Scientist: The target is a DUF1797 domain-containing protein from Leuconostoc, and the binder is a nanobody, with residues numbered sequentially along each chain.

Target: MNKNVEKISELNQIINRLRAMVDAKDGHNQTRRFEAFGIEALQVEYNQDAKVWTIHEHRESRQFQFDDIDLVAIEIYDVLHDFKLIF

Starting design: QVQLQESGGGLVQPGGSLRLSCAASGFTSTYSGERWYRQAPGEEREFVAFIIVDIPYINYADSVKGRFTISRDNGKNTLYLQMNSLKPEDTAVYFCVAYRRGGSRSWGQGTQVTVSS

Predicted structure:
Amino acid sequence: MNKNVEKISELNQIINRLRAMVDAKDGHNQTRRFEAFGIEALQVEYNQDAKVWTIHEHRESRQFQFDDIDLVAIEIYDVLHDFKLIF
Amino acid sequence: QVQLQESGGGLVQPGGSLRLSCAASGFTSTYSGERWYRQAPGEEREFVAFIIVDIPYINYADSVKGRFTISRDNGKNTLYLQMNSLKPEDTAVYFCVAYRRGGSRSWGQGTQVTVSS
């Protein structure tokens, strides 16, 4: 099994979902939920006016803000992989 | 608590090459990704290249694509930027940045690259 192909594909799916939030034109904030094994691991918000991302990580009840889509994507990827290591 | 130190800058003729290094010391086990930025006098910092530590995912600015290569030596905990076919517009101070979980950043001090006849 080629783990690198799976990692790249998963990251690209995350980035594509985030880009859709940037391109949406139906409101000032966009929200998406990411889950692993049927459990919501985090929620991502994008404020289109301020161009700021907020991630709510449920496991430790922490919130972080980012101004760069690549950093958001990495954070999401890392959170989801932490879930896989536990479950 | 982590320190980043760039090196490898200098004066080079157009068409030449340089390899920049960014050595990390201190506590580095939480890094998610690393990036090169550059800043010319009177300009804003400009993205150059990005690499994810554990995934073979790399991104470049359009202005350097095909000429610059970002890489990492995990054993030395060192980030590299190989710069080929250098142009006068590549003249800038180059900075490395490391990112941790939660978006925290650590910046290097910068290394000067000057491309001139």
């Amino acid at each position: 099994m080629n783990k690198n192909v799976e990692k790249i594909s998963e990251l690209n799916q995350i980035i594509n979902r985030l880009r859709a939030m940037v391109d949406a034109k139906d409101g000032h904030n966009q929200t998406r939920r990411f889950e692993a094994f049927g459990i919501e691991a985090l929620q991502v918000e994008y404020n289109q006016d301020a161009k700021v991302w907020t991630i709510h990580e449920h496991r430790e009840s922490r919130q972080f803000q980012f101004d760069d889509i690549d950093l958001v994507a990495i954070e999401i990827y890392d959170v989801l992989h932490d879930f896989k290591l536990i479950f | 608590q982590v320190q980043l130190q760039e090196s490898g800058g200098g004066l080079v003729q157009p068409g030449g090459s340089l390899r920049l290094s960014c050595a990390a010391s201190g506590f580095t086990s939480t890094y998610s990704g690393e990036r090169w930025y550059r800043q010319a006098p009177g300009e804003e910092r400009e993205f150059v290249a990005f690499i994810i530590v554990d995934i073979p995912y790399i991104n470049y600015a359009d202005s350097v694509k095909g000429r610059f290569t970002i890489s990492r030596d995990n054993g030395k905990n060192t980030l590299y930027l190989q710069m080929n076919s250098l142009k006068p517009e590549d003249t800038a101070v180059y900075f490395c940045v490391a990112y941790r979980r939660g978006g925290s950043r650590s910046w290097g001090q910068g290394t000067q690259v000057t491309v001139s006849s």

How does this design sit on the target?

Colleague: It has no reliable predicted pose. Nothing here is measured in a lab: structures and outcomes alike come from computational predictions of the interface.

Scientist: What does S32R, in the binder's CDR1, do?

Colleague: The modelled interface improves. Arg32 lies against the target's helical Ile74 and Asp78 and forms a salt bridge with Asp78. Its long, positively charged side chain probably supplies an anchor that serine cannot. This candidate becomes the current lead.

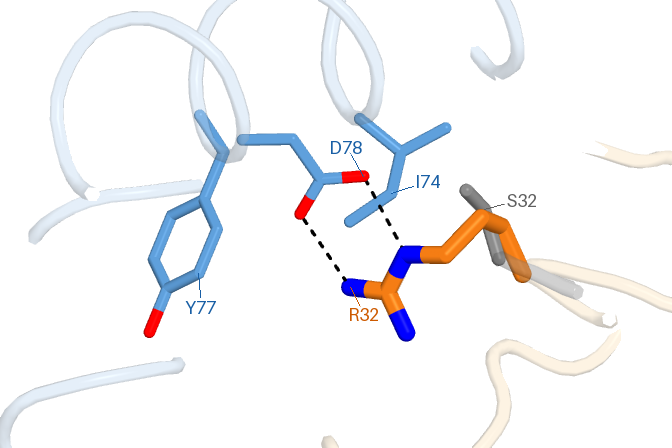
S32R near target Ile74, Tyr77 and Asp78, with the old side chain gray, the new one orange and target residues blue. The close-ups each come from a single predicted structure, whose polar contacts are dashed; some don't hold up in repeat predictions, and the text doesn't count them.

Scientist: And R32G at the same position?

Colleague: Computed binding goes down sharply. Glycine has no side chain to cover target Ile74 or pair with Asp78, and the binder no longer settles into a clear pose. Arg32 stays.

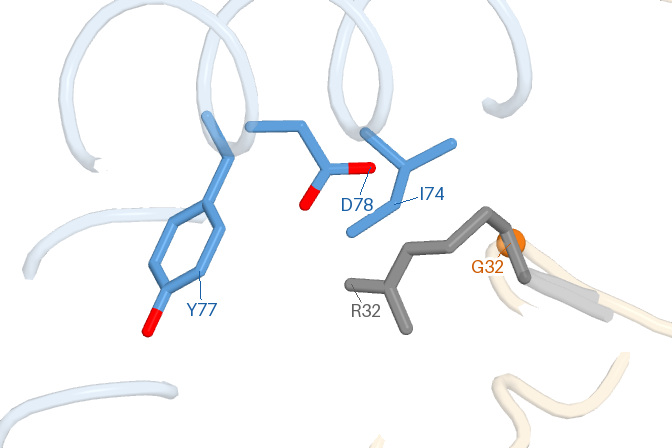
R32G laid onto the earlier design's pose, near target Ile74, Tyr77 and Asp78.

Scientist: What about R35N in CDR1 with Y57R in CDR2?

Colleague: Predicted affinity is far lower, and the pose becomes uncertain. In the current lead, Arg35 forms salt bridges with target Asp68 and Asp70, while Tyr57 rests on Leu11 and Ile15 and hydrogen-bonds to Asp70. The pair removes a charge from an acidic patch and puts one beside hydrophobic residues, so either mutation could be responsible.

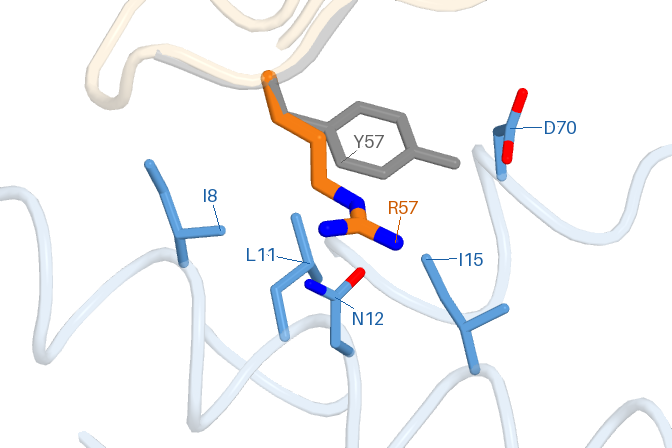
Y57R laid onto the earlier design's pose, near target Ile8, Leu11, Asn12, Ile15 and Asp70.

Scientist: How do F50N and P56H, both in CDR2, fare together?

Colleague: Computed binding holds about level. Phe50 lies against target Asp70 and Leu71, whereas Asn50 only grazes Ile74. His56 gives up proline's contact with target Ile8 but keeps Asn4 and adds a hydrogen bond to it. Binder Arg35 and Tyr57 also lose packing on Asp68 and Asp70, respectively. The new bond may offset the losses, but neither mutation is carried forward.

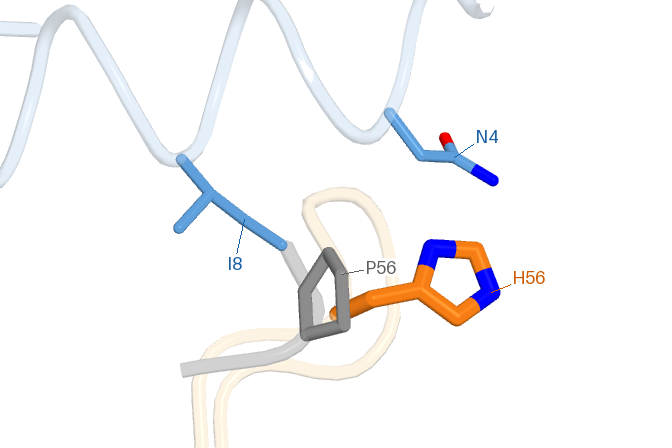
P56H beside target Asn4 and Ile8.

Scientist: And I52L, also in CDR2?

Colleague: Predicted affinity is essentially unchanged. Both side chains rest on target Ile74, which suggests that this hydrophobic contact tolerates either branching pattern. Ile52 stays.

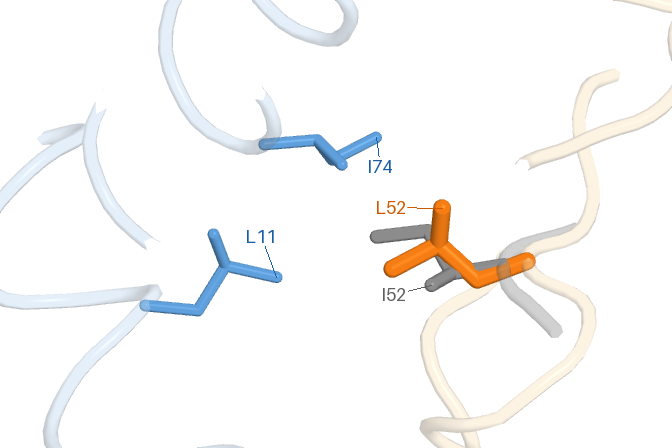
I52L beside target Leu11 and Ile74.

Scientist: What happens with R32M?

Colleague: The modelled interface deteriorates badly, leaving no dependable pose. Methionine is long and flexible like arginine, but cannot form the salt bridge with target Asp78. Length alone seems insufficient.

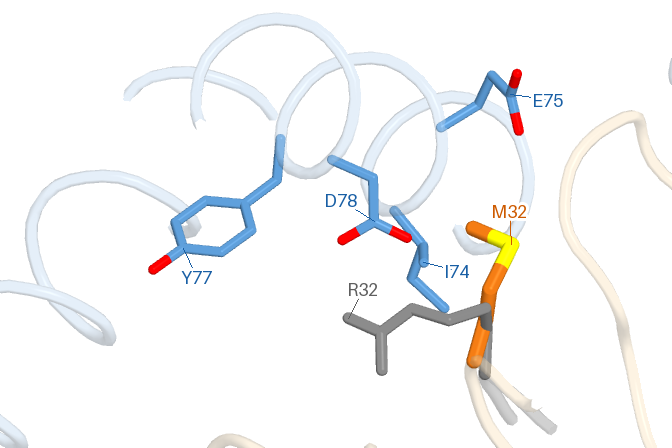
R32M near target Ile74, Glu75, Tyr77 and Asp78.

Scientist: What does G102A do in CDR3?

Colleague: There is no real change in computed binding. Alanine keeps glycine's backbone hydrogen bond to target Glu75 and adds contact with Phe64, on a target strand. A methyl group fits but apparently adds too little, so the current lead stands.

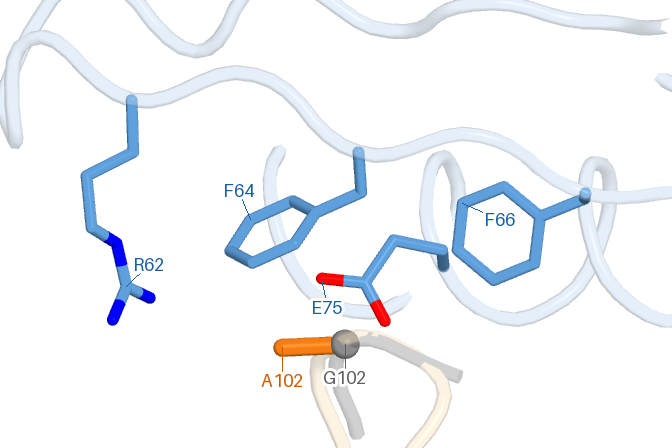
G102A near target Arg62, Phe64, Phe66 and Glu75.

Scientist: And R105H, further along that loop?

Colleague: Predicted affinity stays about the same. Arg105 only brushes Asp67 in a target loop, and His105 has no lasting contact, so there seems little to lose. Binder Arg101 gains a salt bridge with target Asp78, with no evident net benefit. Arg105 is kept.

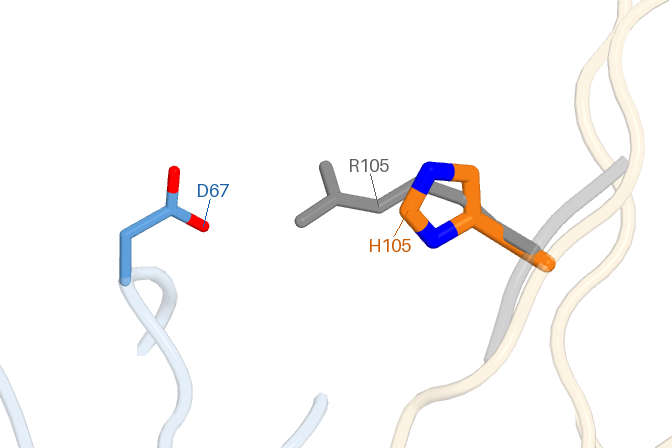
R105H near target Asp67.

Scientist: How about Y99H together with R100F in CDR3?

Colleague: Computed binding goes up, and both enter the current lead. His99 sits against target Leu71 as tyrosine does, and neither residue at binder position 100 touches the target consistently. Binder Arg101 gains the bridge to Asp78, but that also appears with R105H, so the contacts don't readily explain the gain. Neither mutation can be credited alone.

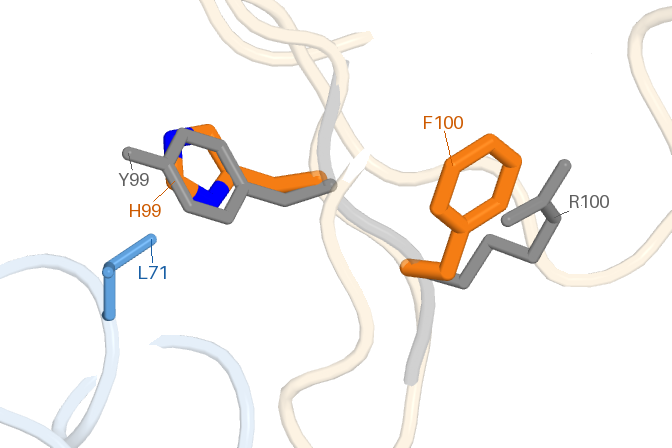
Y99H and R100F, with target Leu71.

Scientist: What comes of R35P?

Colleague: The modelled interface deteriorates. Arg35 lies against target Asp68 and Leu71 and pairs with the charges of Asp68 and Asp70. Proline keeps none of this, and binder Pro56 also loses contact with target Ile8. The acidic patch probably favors a positive partner, though proline may disturb the backbone too.

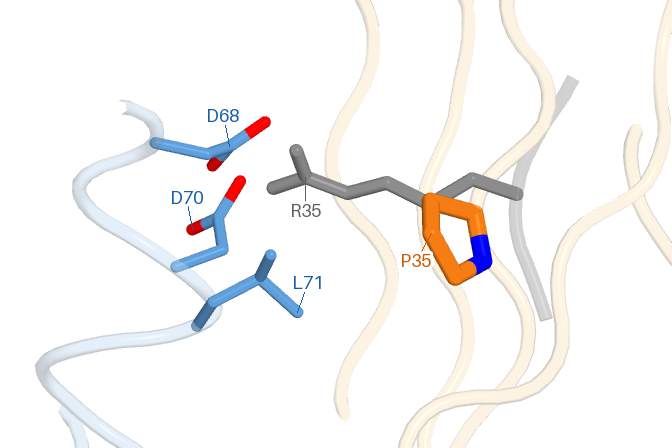
R35P near target Asp68, Asp70 and Leu71.

Scientist: And G102H?

Colleague: Predicted affinity is higher, so His102 joins the current lead. It retains the backbone hydrogen bond to target Glu75, packs against Phe64 and adds another hydrogen bond to Glu75, although binder Arg101 loses its salt bridge there. Alanine also reaches Phe64 without a gain, so histidine's larger ring or its polar nitrogens probably make the difference.

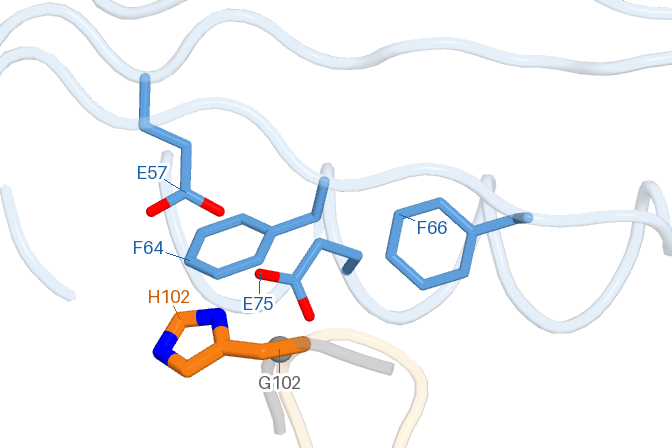
G102H near target Glu57, Phe64, Phe66 and Glu75.

Scientist: What about Y31I in CDR1 with G103A in CDR3?

Colleague: The modelled interface improves, and both are carried forward. Binder position 31 has no stable target contact before or after. Ala103 packs against target Phe66, which glycine only skims, and binder Phe50 gains contact with Leu71.

The polar contacts shift as well. Binder Arg101 regains its bridge to target Glu75 but loses the one to Asp78, and Arg35 loses its bridge to Asp70. His102 drops its extra bond to Glu75 and now hydrogen-bonds to target Glu57. Better hydrophobic packing is a plausible cause, but neither mutation is tested alone.

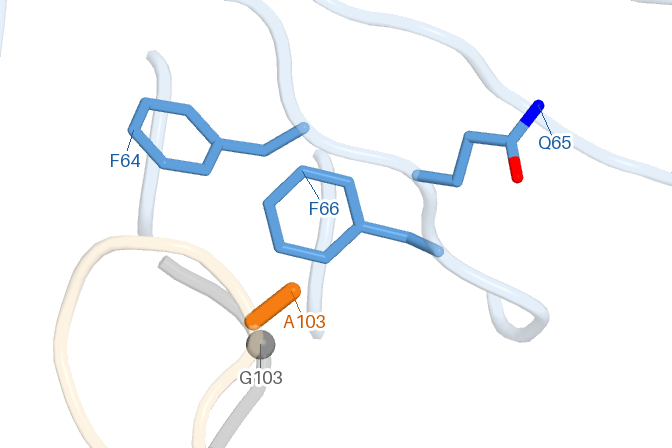
G103A near target Phe64, Gln65 and Phe66.

Scientist: How does R32L combined with H102Q fare?

Colleague: Computed binding falls steeply, and no clear pose remains. Leucine cannot replace Arg32's salt bridge to target Asp78. Glutamine can hydrogen-bond, but lacks the ring that His102 sets against target Phe64. The other replacements of Arg32 suggest that R32L could suffice, which leaves the effect of H102Q unknown.

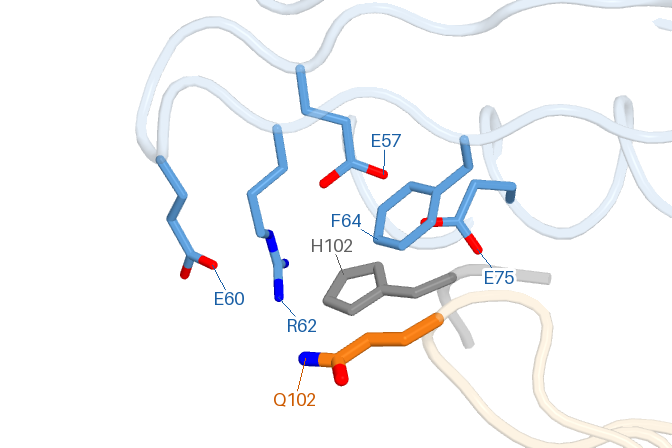
H102Q near target Glu57, Glu60, Arg62, Phe64 and Glu75.

Scientist: And D54I in CDR2?

Colleague: Predicted affinity is much lower. Aspartate and isoleucine both make only glancing contact with target Lys7, so direct contacts don't explain it. However, binder Arg32 loses its packing against target Ile74 and Asp78. Asp54 may help shape the loops that position that arginine, and it stays.

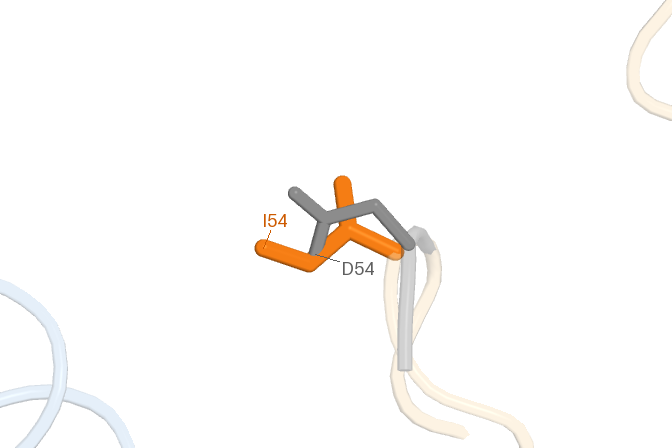
Close-up of D54I, with no target residue near enough to draw.

Scientist: What does S104R do in CDR3?

Colleague: The modelled interface is much as before. Neither serine nor arginine holds a contact with the target. Even near an acidic surface, added positive charge seems to offer little without a partner. Ser104 remains.

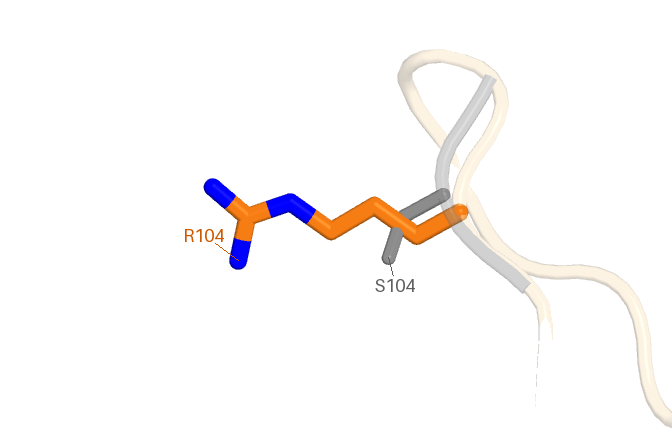
Close-up of S104R, with no target residue near enough to draw.

Scientist: And R32I?

Colleague: Computed binding goes down a long way. Ile32 still rests on target Ile74, but both the packing and the salt bridge with Asp78 are gone. Covering the hydrophobic neighbor is apparently no substitute for reaching the aspartate.

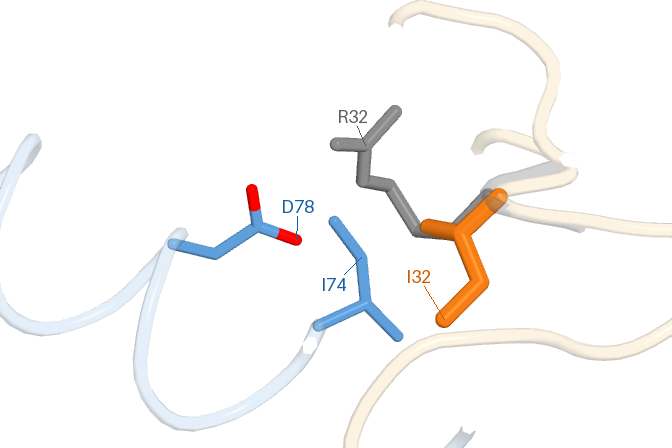
R32I beside target Ile74 and Asp78.

Scientist: What about R101A in CDR3?

Colleague: The modelled interface deteriorates greatly. Arg101 forms salt bridges with target Glu75 and Asp82 and lies along Asp78, whereas alanine hardly reaches Glu75. Binder His102 picks up contact with target Arg62 and a hydrogen bond to Glu75, which evidently cannot compensate. This acidic helix face seems to need the long, charged side chain.

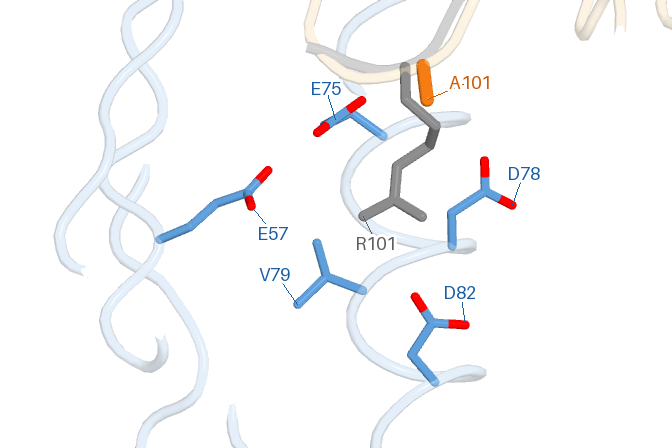
R101A near target Glu57, Glu75, Asp78, Val79 and Asp82.

Scientist: Which design is best overall?

Colleague: The one carrying Y31I, S32R, Y99H, R100F, G102H and G103A. Its predicted binding is far better than the starting design's, though the modelled interface is only moderately certain.

Final design: QVQLQESGGGLVQPGGSLRLSCAASGFTSTIRGERWYRQAPGEEREFVAFIIVDIPYINYADSVKGRFTISRDNGKNTLYLQMNSLKPEDTAVYFCVAHFRHASRSWGQGTQVTVSS

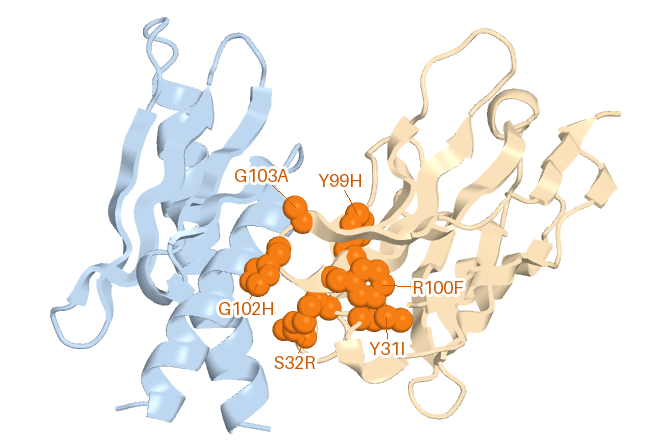
The whole final complex, with the target pale blue, the binder pale orange and side chains that differ from the start as orange spheres.

Scientist: So what does this target want from a binder?

Colleague: The predictions favor arginines placed against its acidic residues: binder Arg32 at Asp78, Arg101 at Glu75 and Asp82, and Arg35 at Asp68. Binder Arg105 also pairs with Asp67 in the final model, though replacing it in an earlier candidate changes little.

Around those charges, they favor hydrophobic or ring-bearing side chains. Binder Phe50 and His99 cover target Leu71, and isoleucine or leucine at 52 covers Ile74. Binder Ile55, Pro56 and Tyr57 meet the target helix bearing Ile8, Leu11 and Ile15, while Tyr57 and Asn59 hydrogen-bond to target Asp70. Along the target's strands, the predictions favor histidine at binder position 102, by Phe64 and Glu57, and possibly alanine at 103, by Phe66.

They argue against uncharged replacements at binder positions 32 and 101, proline at 35, and isoleucine in place of Asp54, which appears to matter despite scarcely meeting the target.